The binder covers a surface built mostly from β-strands, edged by loops and short helical stretches, where aromatic and aliphatic side chains lie among charged ones. This surface belongs to a lipocalin-like domain-containing protein from Bacteroidota, and the binder is a 121-residue nanobody (VHH).

Target sequence: MRGFGVFIVVMTTFISCNLSNKKQIENLKETGNNLEGTWKLVYGEIRENDSVVVRDLSKADFIKIINKSHFAFFNQKPKTSEGFYAGAGTYELKGEDYIETLEFIGADNLRNHKFPFKITIKGDSLIQTGLEEIKEAGLKRYIVEKYIRIGYENQINRLN

Starting binder: EVQLVESGGGVVQPGGSLRLSCAASGFSISFYTMYWYRQAAGIERELIARIDVDGETYYVDSVKGRFTISRDNSENTMYLQMNSLRAEDTGLYYCAAQIPIGGVGDDPDYWGQGTLVTVSS

Co-folded model of the target and the binder:
């Protein structure tokens, strides 16, 4: 960290310088503009009808990679490729409104579905919530997903 | 509203055959990867067969060649044809469904309540 100003640029990074400050880093506007990155899922909840199910993540590794225009997700079990799935597509972000279009997926009848979500980013934490609805599948459920940013620590701590 | 109901379990002699059905309601199986799991007494539920949205199948070695998974999307029903049954096939058989669009963990989204298969002389 190191002294500034913030809004930055950059790059900046700074230094923190660091770091402090780690810092934050920046970069900046910490909400919305920090969506890019690699995110590991640490909590998943599905609300469907009057039921709430919390997913067991001890047997799965789910990551989501988000760049300026696209998202991709990958799900894999630690000891087998059975049940591996992945998908990708584009997104639109306006404030907290985060709409995914599923464009790369292993089943033709799922392609091009849109999912309107809300996101909240606080530092290295991302919360994604919203309705997953595919009327022709009979799917209508509300999801709550919480992620942590992975790899971020190296960028913040590199000057110490 | 979402429900999977297994049927077709029963008692059968070694070498016999059974056909299990899994009827779905509240959703269309045509969008889902469908599974059969088996749970013998005292052990964890194990995957035995899978059929993907596009019809591709997988079987564990212990049932390969004896069991056939299939789906009839127009009847919203999945099947397991079990031939050459053995005593070790005894257990509670569950159908399960998972939509391959995301989600987390290795557990399916929906489960049936199970149908009992007993193979005994």
């Amino acid at each position: 960290m190191r002294g500034f100003g913030v809004f930055i640029v950059v790059m900046t990074t700074f230094i923190s310088c660091n770091l402090s400050n780690k810092k934050q880093i920046e970069n900046l506007k910490e909400t919305g503009n920090n969506l890019e990155g690699t995110w590991k899922l640490v909590y998943g909840e599905i609300r469907e009808n009057d039921s709430v199910v919390v997913r067991d993540l001890s047997k799965a590794d789910f990551i989501k990679i988000i760049n300026k225009s696209h998202f991709a997700f990958f799900n894999q079990k630690p000891k087998t490729s059975e049940g591996f799935y992945a998908g990708a597509g584009t997104y639109e972000l306006k404030g907290e409104d985060y709409i995914e279009t599923l464009e790369f997926i292993g089943a033709d009848n799922l392609r091009n579905h849109k999912f309107p979500f809300k996101i909240t980013i606080k530092g290295d934490s991302l919360i994604q919530t919203g309705l997953e609805e595919i009327k022709e599948a009979g799917l209508k459920r509300y999801i709550v997903e919480k992620y942590i940013r992975i790899g971020y620590e190296n960028q913040i701590n590199r000057l110490n | 509203e979402v429900q999977l109901v297994e049927s077709g379990g029963g008692v059968v002699q070694p070498g016999g055959s059974l056909r299990l059905s899994c009827a779905a309601s509240g959703f269309s199986i045509s969008f889902y990867t469908m599974y059969w799991y088996r749970q013998a007494a005292g052990i964890e539920r194990e995957l035995i067969a899978r059929i993907d949205v596009d019809g591709e199948t997988y079987y564990v070695d212990s049932v390969k060649g004896r069991f056939t998974i299939s789906r009839d999307n127009s009847e919203n029903t999945m099947y397991l044809q079990m031939n050459s049954l053995r005593a070790e096939d005894t257990g509670l058989y569950y159908c399960a469904a998972q939509i391959p669009i995301g989600g987390v963990g290795d557990d399916p989204d929906y489960w049936g309540q199970g149908t009992l298969v007993t193979v005994s002389s």

None of these binders was made or assayed, so all structures and binding effects are predictions. Residues are numbered sequentially along each chain, not by an antibody scheme. Each design is built from the best design so far and compared with it.

## Design 1: D52K

Is binding to the target enhanced by D52K, in CDR2?

Result: Yes, predicted binding is enhanced. Binder Asp52 has no steady target contact, and Lys52 only grazes target Phe84, while binder Ile101 loses contact with target Leu102. These contacts do not explain the gain, though a positive charge may suit a target loop that also carries Glu82. D52K is carried forward.

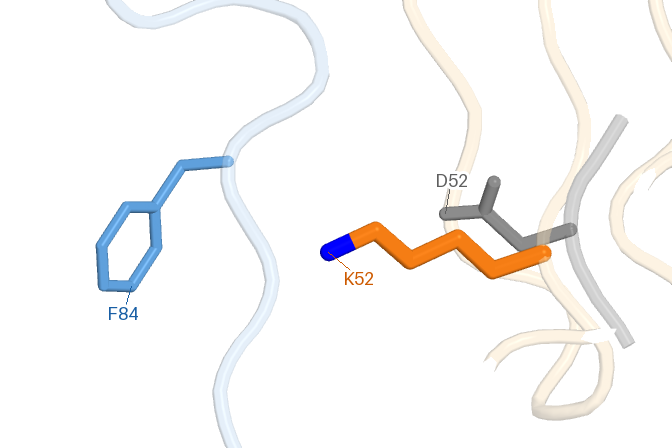
D52K beside target Phe84, with the old side chain gray, the new one orange and the target's residues blue. These views use one predicted model apiece and draw its polar contacts as dashes; the description keeps to bonds found in a majority of the models.

## Design 2: V53D

Would V53D, in CDR2, help or hurt the interaction with the target?

Result: It is predicted to hurt. Binder Val53 rests against target Ala107, and so does Asp53. Alanine's methyl group offers a carboxylate neither a hydrogen bond nor an opposite charge, so the cost probably comes from partly shielding that charge from water. Val53 stays.

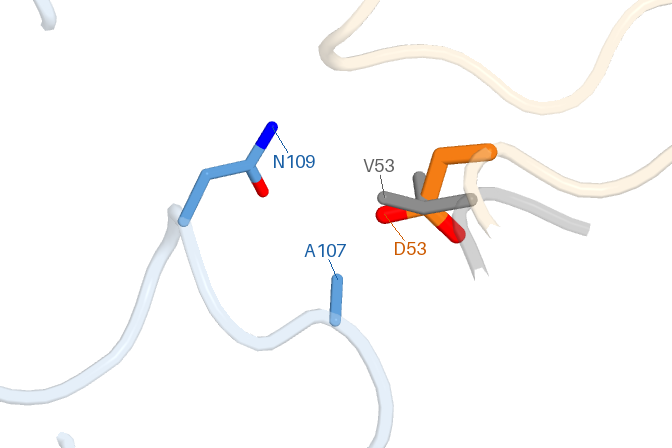
V53D with target Ala107 and Asn109.

## Design 3: G102L

Does G102L, in CDR3, hurt the nanobody's binding?

Result: Yes, it hurts predicted binding. Binder Gly102 lightly touches target Phe62, Phe73, Tyr85, Glu132 and Glu145. Leu102 presses against target Phe115 and Glu132 and makes a backbone hydrogen bond to Arg141, while binder Ile101 gains target Leu102 and Ile105. A loss despite these added contacts suggests that the loop needs glycine's small size or backbone freedom. Gly102 stays.

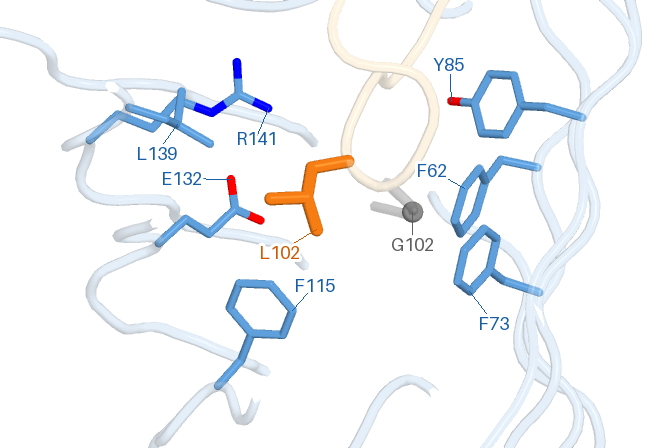
G102L among target Phe62, Phe73, Tyr85, Phe115, Glu132 and Arg141.

## Design 4: V53P

What is V53P, in CDR2, likely to do to binding?

Result: Likely nothing. Binder Pro53 keeps valine's contact with target Ala107, and binder Pro100 gains one with target Tyr85. Since proline is tolerated and aspartate is penalized, this spot seems to prefer a small nonpolar side chain. The change is not kept.

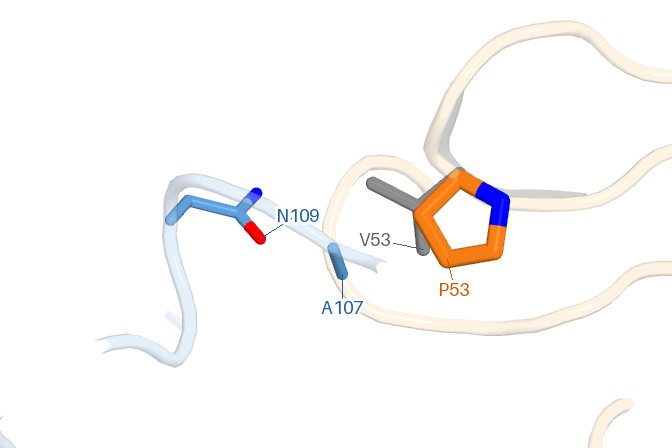
V53P with target Ala107 and Asn109.

## Design 5: I99D

Does I99D, in CDR3, weaken the interaction between binder and target?

Result: Yes, the modelled interaction weakens. Binder Ile99 lies against target Leu110 and Leu139, and Asp99 trades those contacts for a salt bridge with target Arg141. The ion pair apparently cannot repay the loss of hydrophobic packing. Ile99 stays.

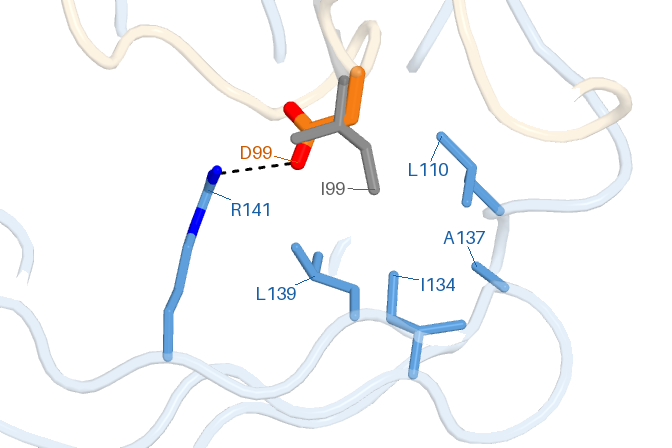
I99D with target Leu110, Ile134, Ala137, Leu139 and Arg141.

## Design 6: G26Y

Is binding enhanced by G26Y, in CDR1?

Result: No, predicted binding is essentially unaltered. Binder position 26 only skims target Gly138 with either residue, so the added ring finds little to hold. Binder Tyr32 settles against target Ala137 without evident benefit. Gly26 stays.

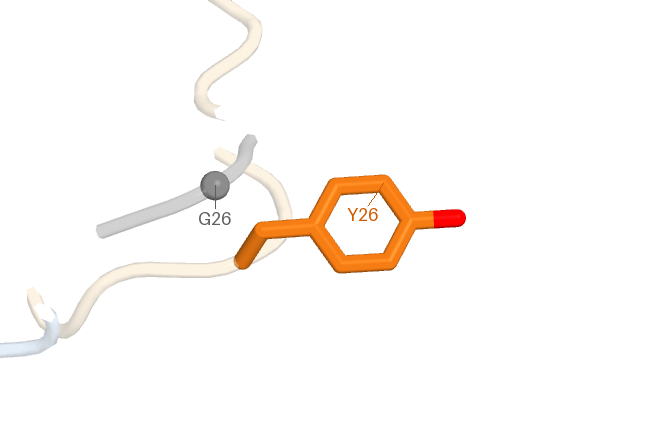
G26Y, with no target residue near enough to be drawn.

## Design 7: F31N

Would F31N, in CDR1, help or hurt the interaction?

Result: It is predicted to hurt badly. Binder Phe31 nestles against target Asn109, Leu110, Ile134, Glu136 and Ala137. With Asn31, the binder cannot be placed reliably on the target, so its new contacts are unknown. A small polar amide probably cannot replace the broad nonpolar face of the ring. Phe31 stays.

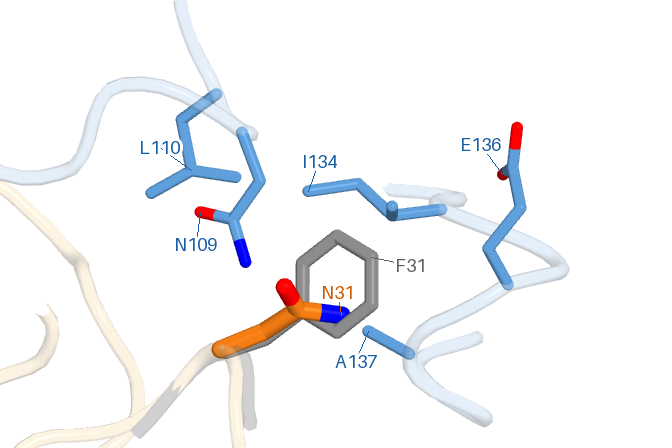
F31N laid onto the earlier design's pose, with target Asn109, Leu110, Ile134, Glu136 and Ala137.

## Design 8: P100Q

Does P100Q, in CDR3, hurt binding?

Result: No, it is predicted to help. Binder Pro100 contacts target Leu110, whereas Gln100 lies against target Tyr85, and binder Ile101 regains target Leu102. A Tyr85 contact also appears in design 4 without a gain, so release from proline's backbone constraint may contribute. P100Q is carried forward with D52K.

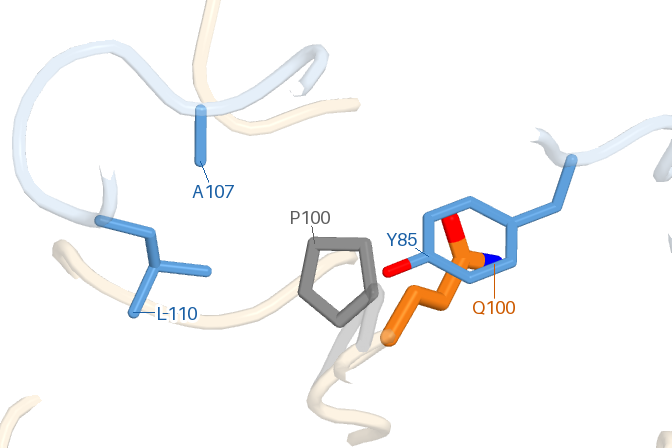
P100Q with target Tyr85, Ala107 and Leu110.

## Design 9: V53P with Gln100

With Gln100 now in the binder, what is V53P likely to do to binding?

Result: Again, likely nothing. Valine and proline both sit against target Ala107, and their similarly sized nonpolar side chains appear interchangeable in either background. Val53 stays.

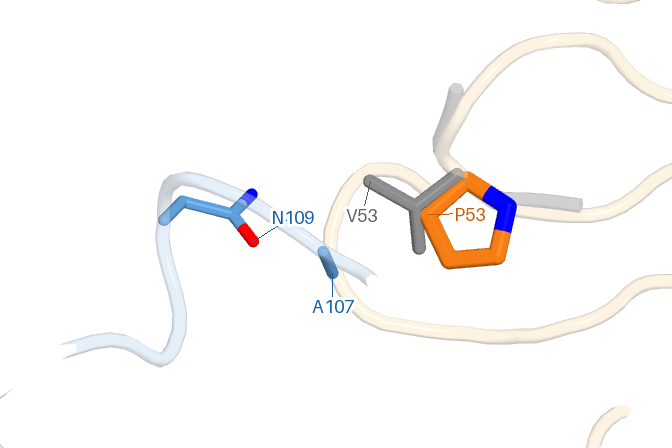
V53P beside target Ala107 and Asn109.

## Design 10: Q100V

Does Q100V, in CDR3, weaken the interaction?

Result: No, the computed interaction is essentially unaffected. Binder Val100 meets target Tyr85 as glutamine does, and the backbone of binder Gly105 gains a hydrogen bond to that tyrosine. Glutamine's amide therefore seems dispensable, but valine offers no advantage, and Gln100 stays.

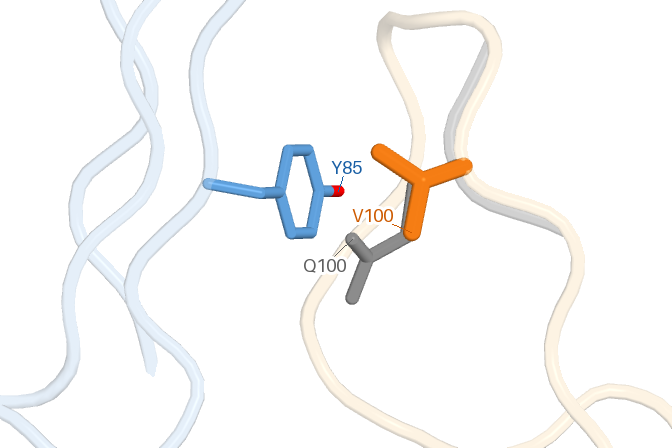
Q100V with target Tyr85.

## Design 11: Q100Y

Is binding enhanced by Q100Y, at the same position?

Result: No, predicted binding is greatly diminished. Binder Gln100 rests on target Tyr85, but the Tyr100 variant yields no dependable model of the complex. Because glutamine and valine both fit, a plausible reading is that the aromatic ring is too bulky here. Gln100 stays.

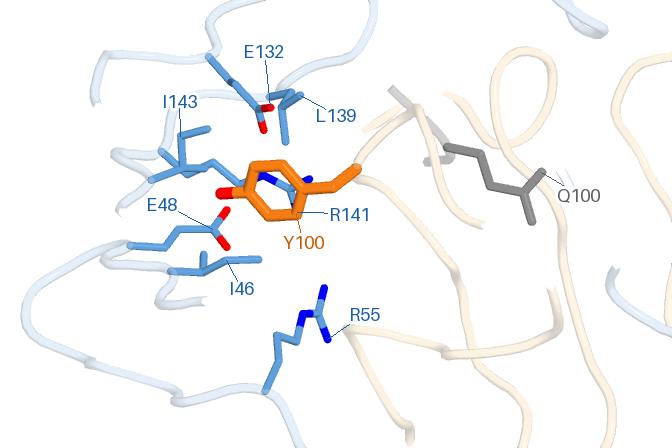
Q100Y laid onto the earlier design's pose, with target residues including Ile46, Arg55, Glu132 and Arg141.

## Design 12: S28G/F31R

Would S28G/F31R, both in CDR1, help or hurt the interaction?

Result: The pair is predicted to hurt severely. Binder Ser28 touches target Ala137 and shares a backbone-to-backbone hydrogen bond with it, while binder Phe31 covers the patch around target Leu110 and Ile134. The variant's placement is too uncertain to assign contacts. Design 7 makes loss of the ring a likely cause, although the two changes are not separated. Neither is kept.

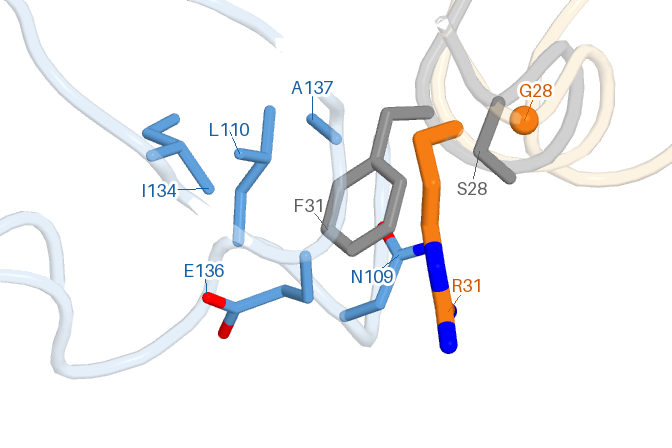
S28G/F31R laid onto the earlier design's pose, with target Asn109, Leu110, Ile134, Glu136 and Ala137.

## Design 13: F27T

Does F27T, in CDR1, hurt binding?

Result: No, predicted binding is essentially unchanged. Binder Phe27 only brushes target Ala137 and Gly138. In the variant, binder Thr27 and Tyr32 hydrogen-bond to the Ala137 backbone, and binder Ser30 gains a hydrogen bond to target Asn109. However, binder Ser28 loses its hold on Ala137 and binder Ile101 leaves target Glu132, so gains and losses may cancel. Phe27 stays.

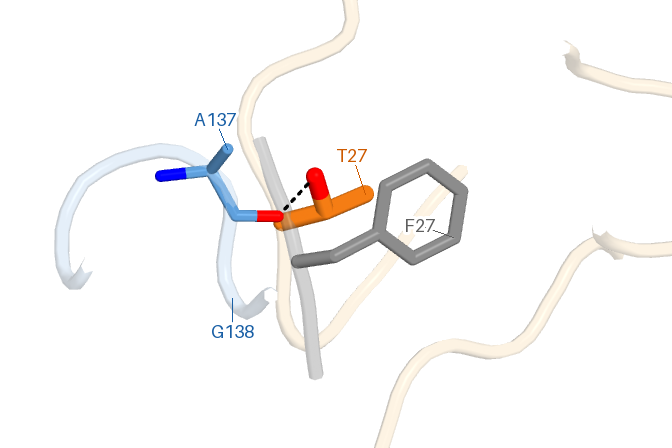
F27T with target Ala137 and Gly138.

## Design 14: Y32W

What is Y32W, in CDR1, likely to do to binding?

Result: Likely nothing. Binder Tyr32 makes only glancing contact with target Ala137 and Leu139, whereas Trp32 hydrogen-bonds to the Ala137 backbone and leans on Leu139. Binder Leu47, in the framework, gains target Glu82, and binder Ser28 loses its packing against Ala137. The larger ring seems to fit without net benefit. Tyr32 stays.

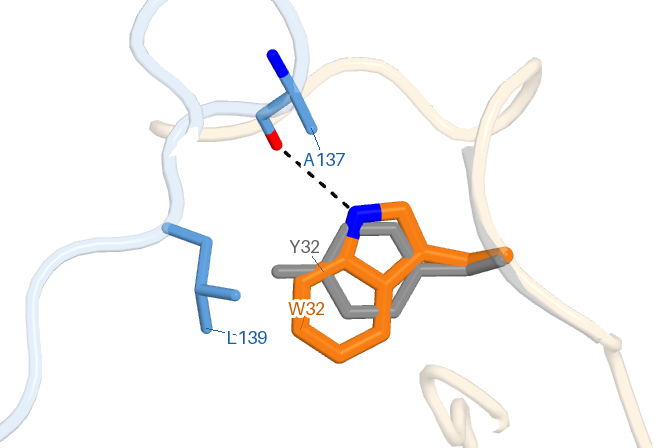
Y32W with target Ala137 and Leu139.

## Design 15: Y32H

Does Y32H weaken the interaction between binder and target?

Result: Yes, the predicted interaction weakens sharply, and no trustworthy binding pose emerges. The light contacts of binder Tyr32 with target Ala137 and Leu139 do not explain so large a loss. Tyrosine and tryptophan may support the binder's loops in a way that the smaller, more polar histidine cannot. Tyr32 stays.

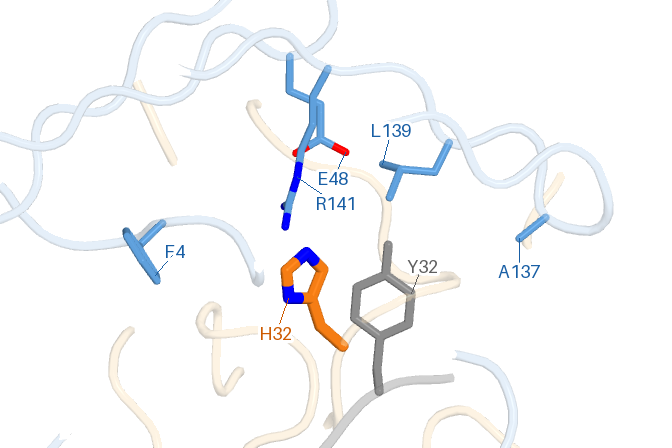
Y32H laid onto the earlier design's pose, with target Phe4, Glu48, Ala137, Leu139 and Arg141.

## Design 16: G105K

Is binding enhanced by G105K, in CDR3?

Result: No, modelled binding is essentially unaltered. Binder Gly105 grazes target Leu57 and Asn75. Lys105 lies along target Ile46 and forms a salt bridge with Glu48, but also approaches the target's positive Arg141. Elsewhere, binder Ser30 and Tyr32 gain contacts while Ser28 and Ile101 lose some. Charge repulsion and those losses may offset the gains. Gly105 stays.

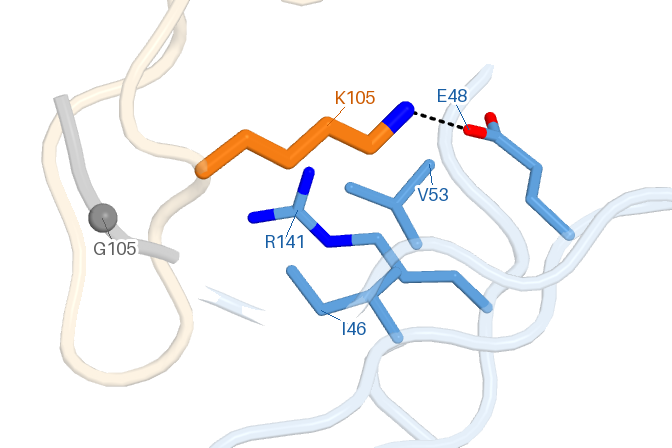
G105K, with the old binder laid onto the new pose, beside target Ile46, Glu48, Val53 and Arg141.

## Design 17: F31L/D106K

Would F31L/D106K, in CDR1 and CDR3, help or hurt the interaction?

Result: The pair is expected to hurt greatly. Binder Leu31 keeps most of phenylalanine's contacts but misses target Ile134. Binder Asp106 forms a salt bridge with target Lys77, whereas Lys106 merely brushes target Arg55. Binder Val104 gains contacts, but Ile101 loses target Leu102 and Leu110, and binder Tyr110 loses its packing against target Glu48. The smaller hydrophobic group, the charge reversal near basic residues, or both could be responsible. Neither change is kept.

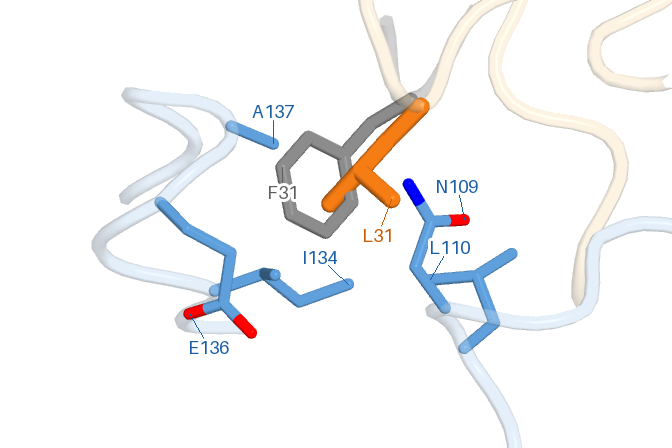
F31L with target Asn109, Leu110, Ile134, Glu136 and Ala137.

## Design 18: V104H/D109Y

Does V104H/D109Y, both in CDR3, hurt binding?

Result: No, the pair is predicted to help. Binder Val104 makes a backbone hydrogen bond to target Arg55. His104 instead spreads across target Gly44, Glu45, Ile46, Ile143 and Glu145, hydrogen-bonding to the last. Binder Asp109 forms salt bridges with target Arg55 and Arg141, which Tyr109 exchanges for packing against target Ile46 and Val53 and a hydrogen bond to Glu48.

Binder Gln98, Gly103 and Gly105 gain hydrogen bonds to target Arg141, Arg55 and Tyr85, respectively, while binder Ile101 and Asp107 lose some contacts. Rings that both pack and hydrogen-bond plausibly suit these strands of mixed nonpolar and acidic residues, though neither change can be credited alone. Both are kept.

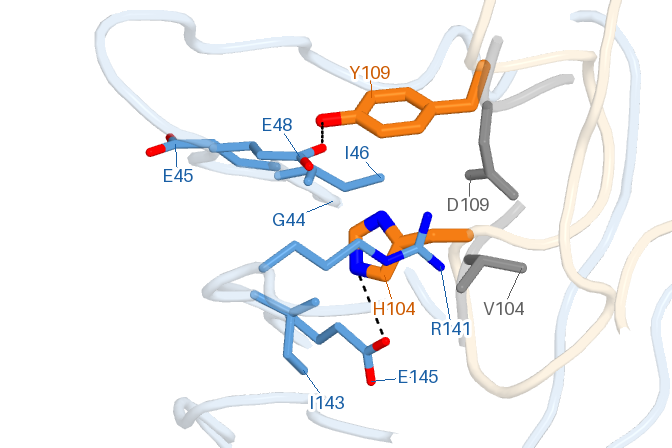
V104H/D109Y with target Gly44, Glu45, Ile46, Glu48, Arg141, Ile143 and Glu145.

## What the target wants

The best design overall is design 18, carrying D52K/P100Q/V104H/D109Y. Its predicted binding is far better than that of the starting binder, and its interface is modelled with confidence.

Final binder: EVQLVESGGGVVQPGGSLRLSCAASGFSISFYTMYWYRQAAGIERELIARIKVDGETYYVDSVKGRFTISRDNSENTMYLQMNSLRAEDTGLYYCAAQIQIGGHGDDPYYWGQGTLVTVSS

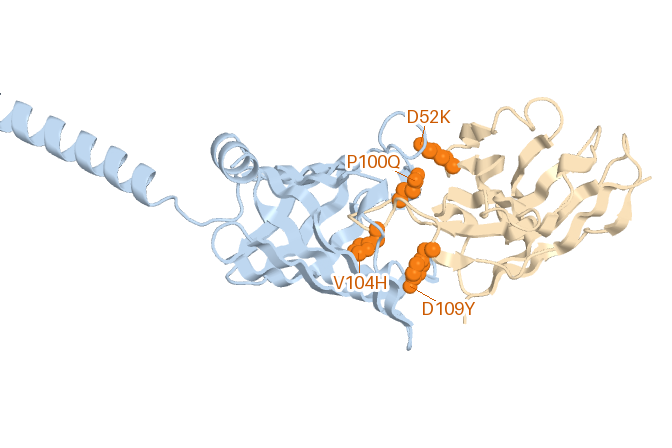
The whole final complex, with the target pale blue, the binder pale orange and the side chains that differ from the start as orange spheres.

The predictions favor a hydrophobic anchor, with binder Phe31 against target Leu110 and Ile134, and binder Ile99 against target Leu110 and Leu139. Around it, they favor a large aromatic at binder position 32, a small nonpolar residue at 53, and lysine over aspartate at 52.

In CDR3, they favor glutamine or valine at 100, facing target Tyr85, and glycine at 102. Binder His104 and Tyr109 together supply packing and hydrogen bonds to target glutamates, while in the final model binder Asp106 pairs with target Arg55 and Lys77.

The changes to avoid in the binder are aspartate at 53 or 99, tyrosine at 100, leucine at 102, histidine at 32, and loss of the Phe31 ring. An added salt bridge or hydrogen bond does not by itself promise better predicted binding, especially when it costs existing packing.